Researcher: The target is a ubiquitin Mut7-C domain-containing protein from Geobacteraceae. Our antibody Fv sits against its strands, neighbouring loops and C-terminal tail.

Target: MIEVTVNLLATFRTDRFKEEQQHVPEGTTVGSMVSAFGICEKEVGMALVNGRHAPMAHPLSHGDVLHLAPWIAGG

Starting design: VH: EVQLVESGGGLVQPGGSLRLSCAASGFTYSYSYMHWVRQAPGKGLEWVASINTNNGGTSYADSVKGRFTISADTSKNTAYLQMNSLRAEDTAVYYCARQEYGGRFYWGQGTLVTVSS VL: DIQMTQSPSSLSASVGDRVTITCRASQSIDLFLAWYQQKPGKAPKLLIYSATSLQSGVPSRFSGSRSGTDFTLTISSLQPEDFATYYCQQFYSYPLTFGQGTKVEIK

Co-folded model of the target and the binder:
């Protein structure tokens, strides 16, 4: 198991959280984390792992900080 | 690399109509947001309209709402701007821009629309 | 609506100068900000995306930074090809809005 800190931006926070630590299996990707939160990958406009832009297939490591944001945050 | 080519600009009288096209190529992602942004002569940049090419959702600037319609044909990788009831203040270079994953914006060369009697 | 207040509106500088251009958002926009360079008769060219990320092919003398709702574009050593108009743009919410532009001229 690895620990990843997840920050949700804008509308992704609705009925979820702003920041949480997640305990997930080794080999978990950005995309599998997105799916676990009930977010469609097509709704993600930006994903940052430790401040750097990452694709959905990017594997996560213990201690990573993941930021997820929509394409346009809303009104 | 992402390339965008606008077409359809020209001279039109007030109250007239014009349809702009923006053909996109060289992109990696099948879906995006497409935007139209205009620049009046000697002025700054003004957002006009946007479309989410995945779900068809649209948004418009108040200055064009009810007169302009943005659409997309994903089979042709082309976005359109139908401009009706044109006014002198709509005179501008119209750019299309493709917003891709990661918040990167790619721009076309622009097409000039002149609304004059 | 989110206002982007850009300053200065123009500046004169010499080759080699450090140039700083500022945009202030009227509310929080997180990382939803881009910086563009535009030369006469040309389309805007992306310099900085997500407030601080340097676009591919853009010289490293360009950098973007953020402090709260204040965003800064810095050119560490101005070059002859950098004389242009610069714009910031927020894409946090509709309507998408731009700063008024900063014209950088040769001294």
């Amino acid at each position: 198991m690895i620990e990843v800190t997840v920050n949700l931006l804008a509308t992704f926070r609705t009925d979820r959280f702003k920041e949480e630590q997640q305990h997930v299996p080794e080999g978990t990707t950005v995309g599998s984390m997105v799916s676990a939160f009930g977010i469609c990958e097509k709704e993600v406009g930006m994903a940052l792992v430790n401040g750097r832009h990452a694709p959905m297939a990017h594997p996560l490591s213990h201690g990573d900080v993941l930021h997820l944001a929509p394409w346009i945050a809303g009104g | 690399e992402v390339q965008l080519v606008e077409s359809g600009g020209g001279l039109v009288q007030p109250g007239g109509s014009l349809r702009l096209s923006c053909a996109a190529s060289g992109f990696t992602y099948s879906y995006s947001y497409m935007h139209w942004v205009r620049q009046a002569p000697g002025k700054g940049l003004e957002w006009v309209a946007s479309i989410n090419t995945n779900n068809g959702g649209t948004s418009y600037a108040d200055s064009v709402k009810g007169r302009f319609t943005i659409s997309a044909d994903t089979s042709k990788n082309t976005a359109y701007l139908q401009m009706n009831s044109l006014r002198a203040e709509d005179t501008a270079v119209y750019y299309c821009a493709r917003q891709e994953y990661g918040g990167r914006f790619y721009w076309g060369q622009g097409t000039l629309v002149t609304v004059s009697s | 609506d989110i206002q982007m207040t850009q300053s200065p509106s123009s500046l004169s500088a010499s080759v080699g100068d450090r140039v700083t251009i500022t945009c202030r958002a009227s509310q929080s926009i997180d990382l939803f900000l881009a910086w563009y360079q535009q030369k006469p008769g040309k389309a805007p060219k992306l310099l900085i995306y997500s407030a601080t990320s340097l676009q591919s092919g853009v010289p490293s003398r360009f950098s973007g930074s953020r402090s709260g709702t204040d965003f800064t574009l810095t050119i560490s050593s101005l070059q002859p090809e950098d004389f242009a108009t610069y714009y910031c743009q927020q894409f946090y919410s509709y309507p998408l809005t731009f700063g008024q532009g900063t014209k950088v001229e040769i001294k």

Modeller: All structures and effects here come from comparing computed models, not from measurement. Numbering is sequential along each chain. Binder residues carry VH or VL; unprefixed residues are the target's.

Researcher: Should VL Y49E + VL Y92V be avoided? The first tyrosine, in the framework, rests on H53; the second, in CDR-L3, lies against A73.

Modeller: Yes, predicted binding drops sharply. Glutamate hardly reaches H53, and valine keeps the backbone hydrogen bonds to A73 and G74 but loses the packing. Either missing ring could be responsible.

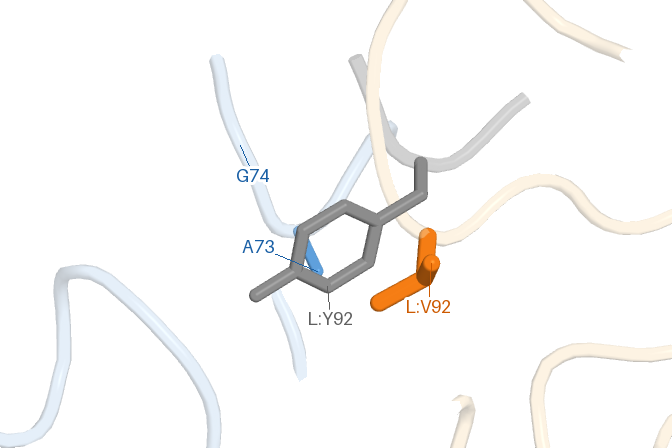
VL Y92V near A73 and G74, with the old side chain gray, the new orange and target residues blue. These views use one predicted model apiece and draw its polar contacts as dashes; a bond that most other predictions lack is treated as absent in the text.

Researcher: Does VH Y31L leave binding intact? This CDR-H1 tyrosine touches K42 and W71.

Modeller: Yes, essentially untouched in the prediction. Leucine meets both, so a ring seems unnecessary. Only improvements are kept, so the working design stays.

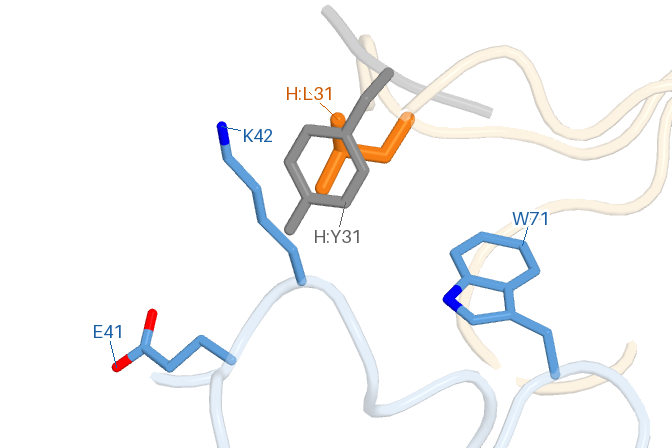
VH Y31L near K42 and W71.

Researcher: How is binding affected by VH G103Y + VL Y94L? The CDR-H3 glycine grazes G45 and M46; the tyrosine contacts I72.

Modeller: Negatively, as modelled. The new tyrosine meets G45, M46 and W71 and hydrogen-bonds to the P70 backbone. Leucine retains I72, though VL F32 loses it. These contacts don't clearly explain the decline.

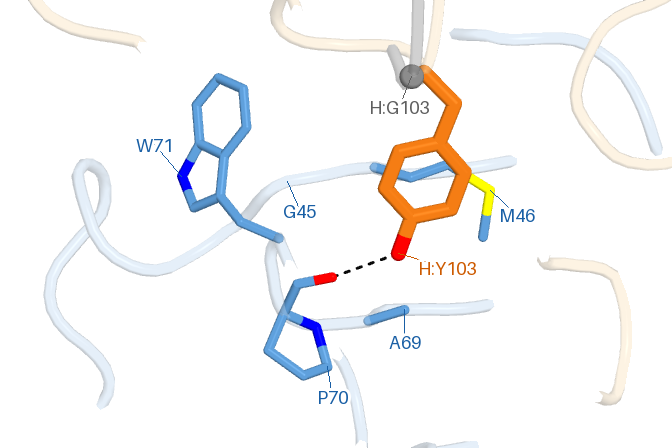
VH G103Y near G45, M46, P70 and W71.

Researcher: Could you check whether VL S50R + VL Y92Q gives the target a stronger partner? The CDR-L2 serine brushes M46; the tyrosine holds A73 and G74.

Modeller: No, a far weaker predicted partner. No reliable pose emerges, so contacts can't tell us why.

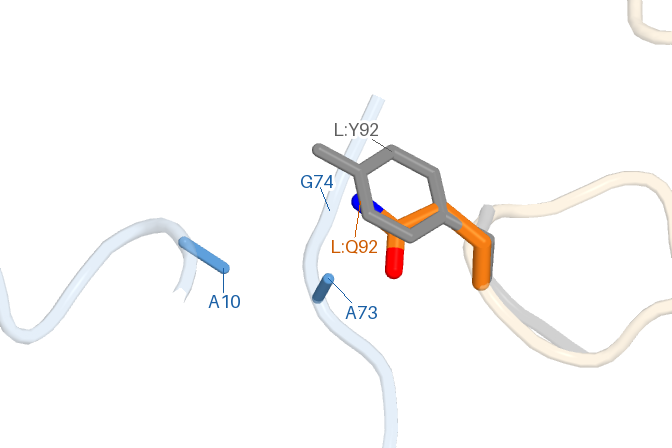
VL Y92Q laid onto the earlier pose, near A73 and G74.

Researcher: Could VL D30E + VL F32E tighten the hold? In CDR-L1, the aspartate touches L9, and the phenylalanine M46, A69, P70, I72 and A73.

Modeller: No, a much looser hold is predicted. The pose is uncertain, but burying a charge in that nonpolar patch is probably costly.

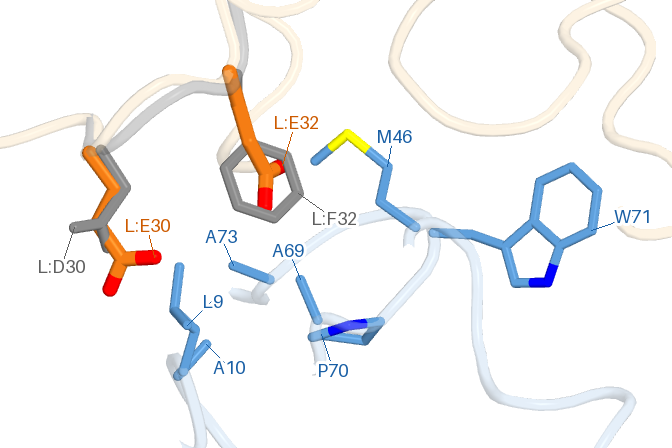
VL D30E + VL F32E laid onto the earlier pose, near L9, M46 and A69.

Researcher: What affinity change is expected for VL S50T + VL L96I? The old residues only skim M46 and I72, respectively.

Modeller: A predicted increase, so both join the working design. Threonine nestles against M46 and H53 and hydrogen-bonds to H53, while isoleucine remains peripheral. That suggests threonine contributes more, though neither is tested alone.

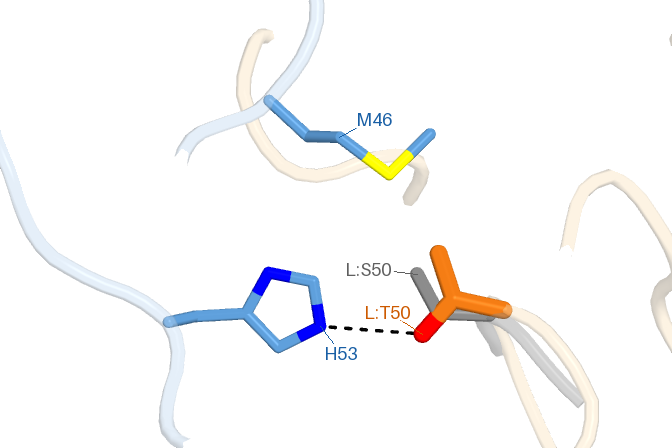
VL S50T near M46 and H53.

Researcher: Should VH N54R + VH G103A be avoided? The CDR-H2 asparagine hydrogen-bonds to K42; the glycine grazes G45.

Modeller: Not necessarily; the pair is predicted to be neutral. Arginine touches K42 without the bond, and alanine adds little. VL T50 loses H53 while VH Y101 gains it, so the shifts may cancel.

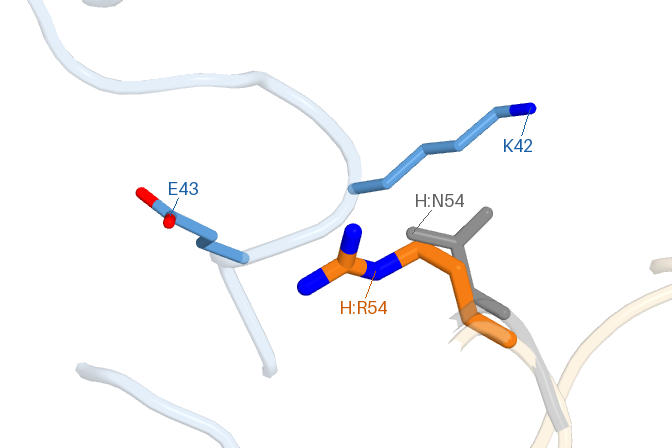
VH N54R near K42 and E43.

Researcher: Does VH Y101L + VL S93T leave binding intact? The CDR-H3 tyrosine spans V44 to M46, P55, M56 and W71, and bonds to the A47 and A54 backbones. The serine skims the tail.

Modeller: Yes, computed binding is about the same. Leucine reaches only G45, H53 and W71, but threonine bonds to the G74 and G75 backbones, perhaps compensating.

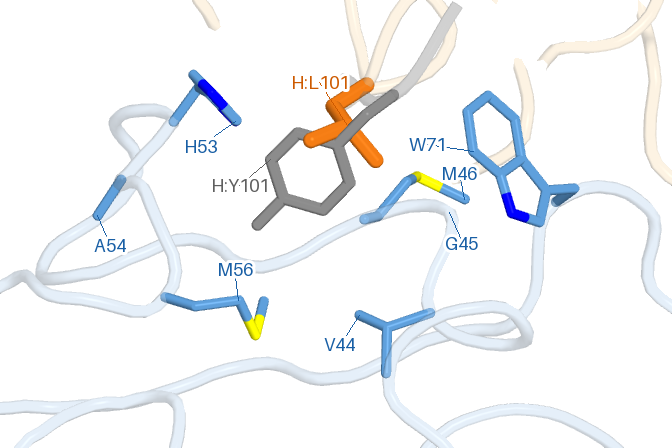
VH Y101L near G45, H53 and W71.

Researcher: How does VL Y49F + VL Y92S affect binding? These tyrosines lean on H53 and A73.

Modeller: Negatively, by prediction. Phenylalanine retains H53, whereas serine keeps its backbone bonds but stops covering A73. That loss is a plausible cause, although the hydroxyl removed at VL 49 could matter too.

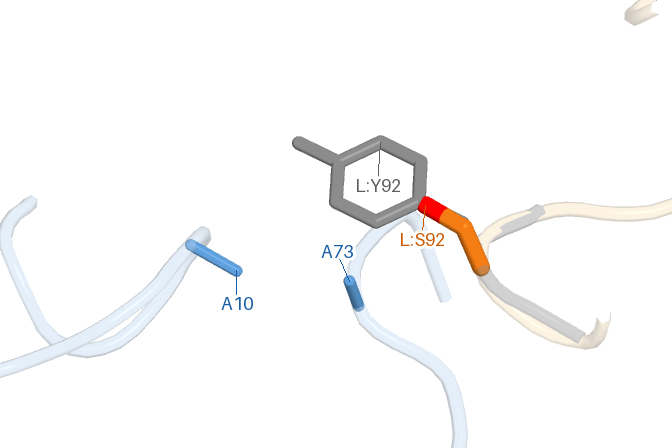
VL Y92S near A10 and A73.

Researcher: Would VH N54Y, replacing the asparagine bonded to K42, make a stronger partner than the working design?

Modeller: No, an equivalent one in the model. Tyrosine lies against K42 without a hydrogen bond, suggesting that bond is dispensable.

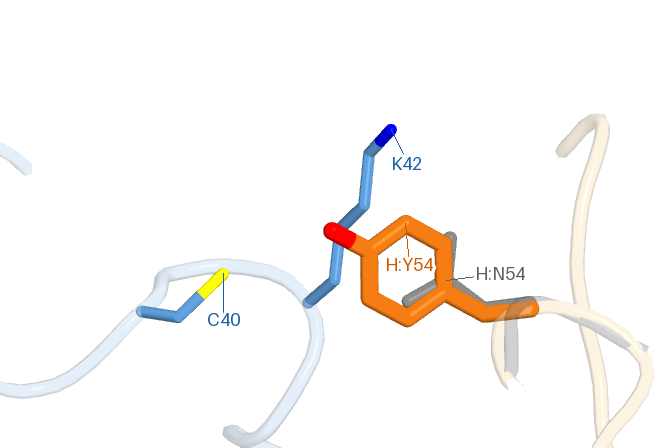
VH N54Y near C40 and K42.

Researcher: Could VH N54D, at that same K42 contact, give a tighter hold?

Modeller: No, the predicted hold stays similar. Aspartate forms a salt bridge with K42, but the cost of shedding water may offset the attraction.

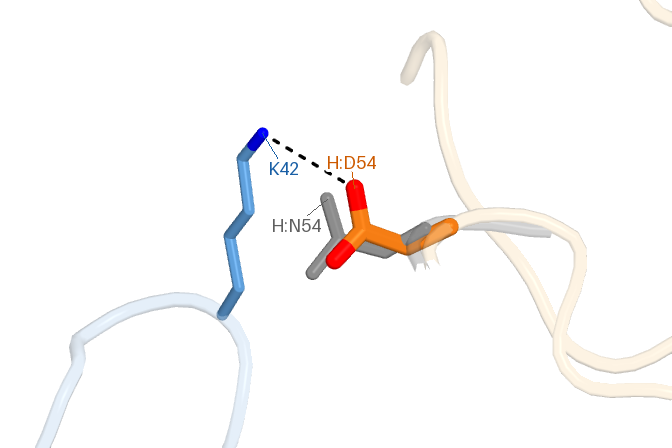
VH N54D near K42.

Researcher: What is the expected affinity change for VH Y101P + VL Y94F? The first tyrosine spreads across the G45 strand and W71; the second touches I72.

Modeller: An increase is expected, and both are carried forward. Proline meets H53 and W71, and phenylalanine keeps I72. VH R104 now reaches H53, VL Y49 bonds to that residue's backbone, and VL T50 trades H53 for L48. Proline may stiffen the loop favorably, but this step doesn't separate the substitutions.

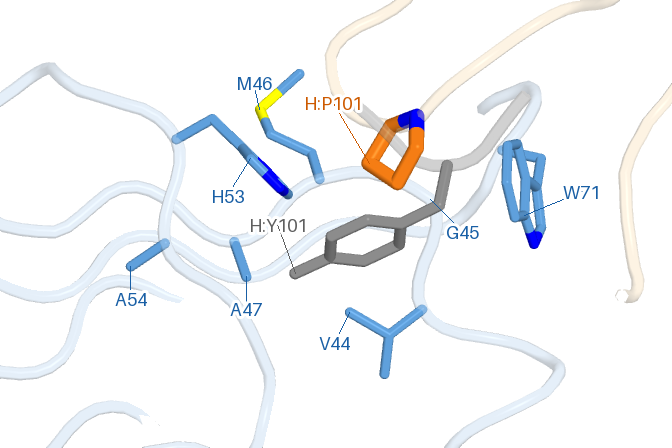
VH Y101P near G45, H53 and W71.

Researcher: Should VH R104T + VL Y49A be avoided? Both old residues contact H53.

Modeller: Yes, modelled binding falls steeply. Neither replacement keeps a stable contact, probably because both are too short to reach H53.

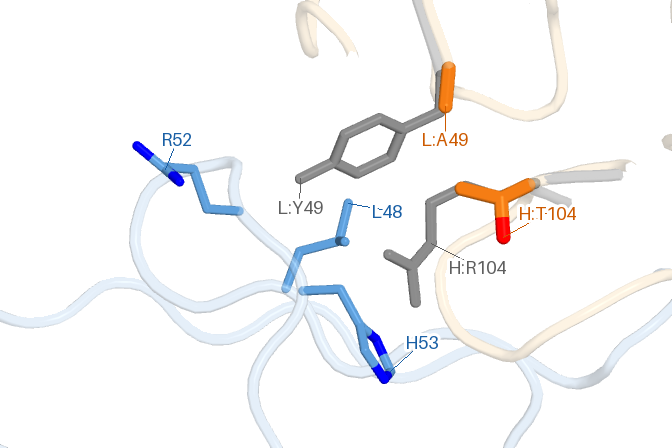
VH R104T + VL Y49A near L48, R52 and H53.

Researcher: Does VH R104E alone, replacing the arginine against H53, leave binding intact?

Modeller: Yes, and it improves predicted binding, so it enters the working design. Glutamate touches H53 and hydrogen-bonds to it. Backbone pairing shifts too: VH P101 bonds to M46 and A47, and VH G103 takes over G45 from VH G102. A carboxylate probably suits histidine better and lets the loop settle along the strand.

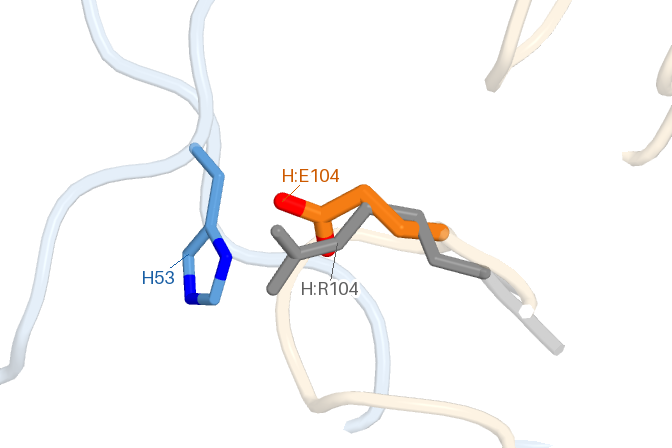
VH R104E near H53.

Researcher: How is binding affected by VH P101L + VL F32W? Proline pairs with M46 and A47; phenylalanine sits among L9, M46, A69, I72 and A73.

Modeller: Very negatively, in the prediction. Tryptophan bonds to the P70 and W71 backbones, but leucine loses the strand pairing, VH E104 its H53 bond, and VL D30 a salt bridge with R13. Either larger side chain may displace the loops, though leucine was tolerated in an earlier step.

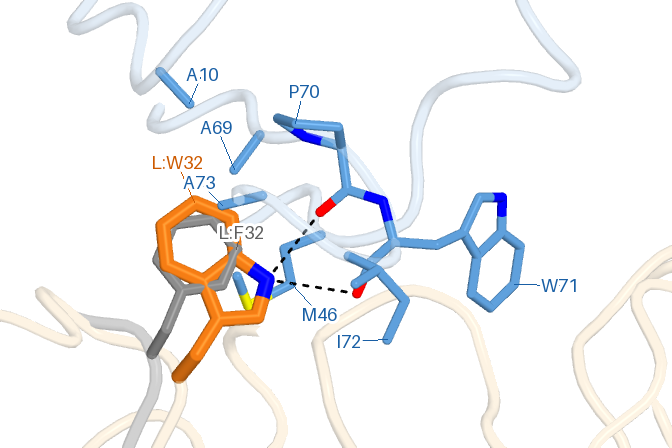
VL F32W near M46, P70 and W71.

Researcher: Does VH P101K + VL Y92F make a stronger partner? Besides its strand bonds, proline touches W71; the tyrosine covers A73.

Modeller: No, an equivalent one, as computed. Lysine keeps A47 and W71 and bonds to the E41 and V44 backbones, perhaps making up for M46. Phenylalanine preserves the tail contacts, suggesting the ring suffices.

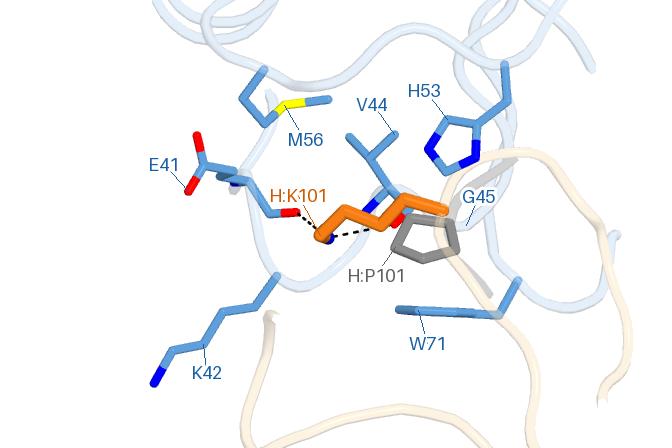
VH P101K near E41, V44 and W71.

Researcher: Could VH Y33P + VL Y49R give a tighter hold? The first tyrosine contacts W71 and I72, the second H53.

Modeller: No, a far looser one is predicted. Proline loses I72, arginine loses the bond to the H53 backbone, and VH P101 unpairs from the strand. Either substitution could be unseating the binder.

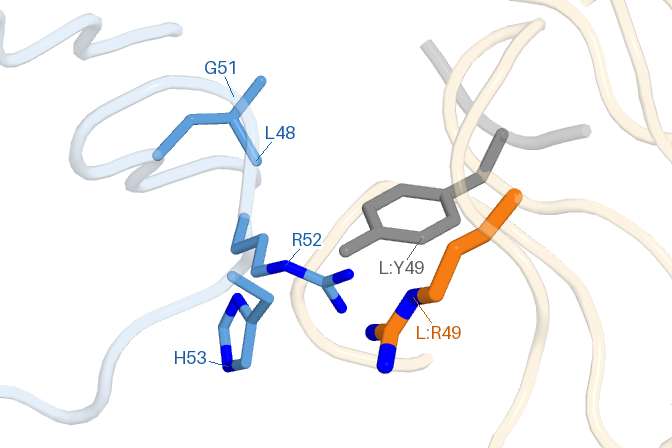
VL Y49R near R52 and H53.

Researcher: What affinity change is expected for VH Y29V + VL S53A? The tyrosine just brushes H53 and P55; the serine bonds to the G51 backbone.

Modeller: A large predicted decrease. Alanine lacks the hydroxyl for that bond, and valine makes no lasting contact. VH Y31 also loses W71 and VH P101 its strand bonds, so VH Y29 may help support the loops.

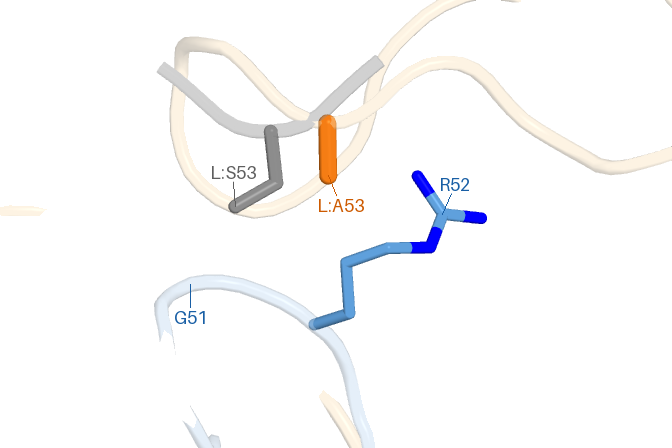
VL S53A near G51 and R52.

Researcher: Which design is best overall?

Modeller: The one with VH Y101P + VH R104E + VL S50T + VL Y94F + VL L96I. Its predicted binding is far better than the start's, with a confidently modelled interface.

Final design: VH: EVQLVESGGGLVQPGGSLRLSCAASGFTYSYSYMHWVRQAPGKGLEWVASINTNNGGTSYADSVKGRFTISADTSKNTAYLQMNSLRAEDTAVYYCARQEPGGEFYWGQGTLVTVSS VL: DIQMTQSPSSLSASVGDRVTITCRASQSIDLFLAWYQQKPGKAPKLLIYTATSLQSGVPSRFSGSRSGTDFTLTISSLQPEDFATYYCQQFYSFPITFGQGTKVEIK

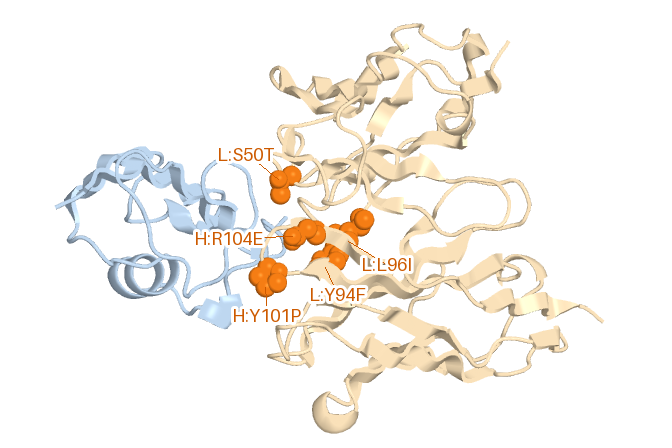
The final complex, target pale blue and binder pale orange, with changed side chains as orange spheres.

Researcher: What does this target want from a binder?

Modeller: The predictions favor a CDR-H3 backbone paired with G45 to A47, with proline at VH 101 (lysine also fits), a small residue at VH 103, and glutamate at VH 104 facing H53, the only gain isolated to one substitution. They favor aromatic rings at VH 33 and VL 32, 92 and 94 over the nonpolar patch and tail, tyrosine at VL 49 against H53, threonine at VL 50 by M46 and L48, and serine at VL 53 for G51.

VH 31 and VH 54, near K42, tolerate the changes tried without gaining. Avoid charge or extra bulk at VL 32, nonaromatic residues at VL 49 and 92, and replacing VH Y29 or VH Y33, remembering that these warnings all rest on paired substitutions.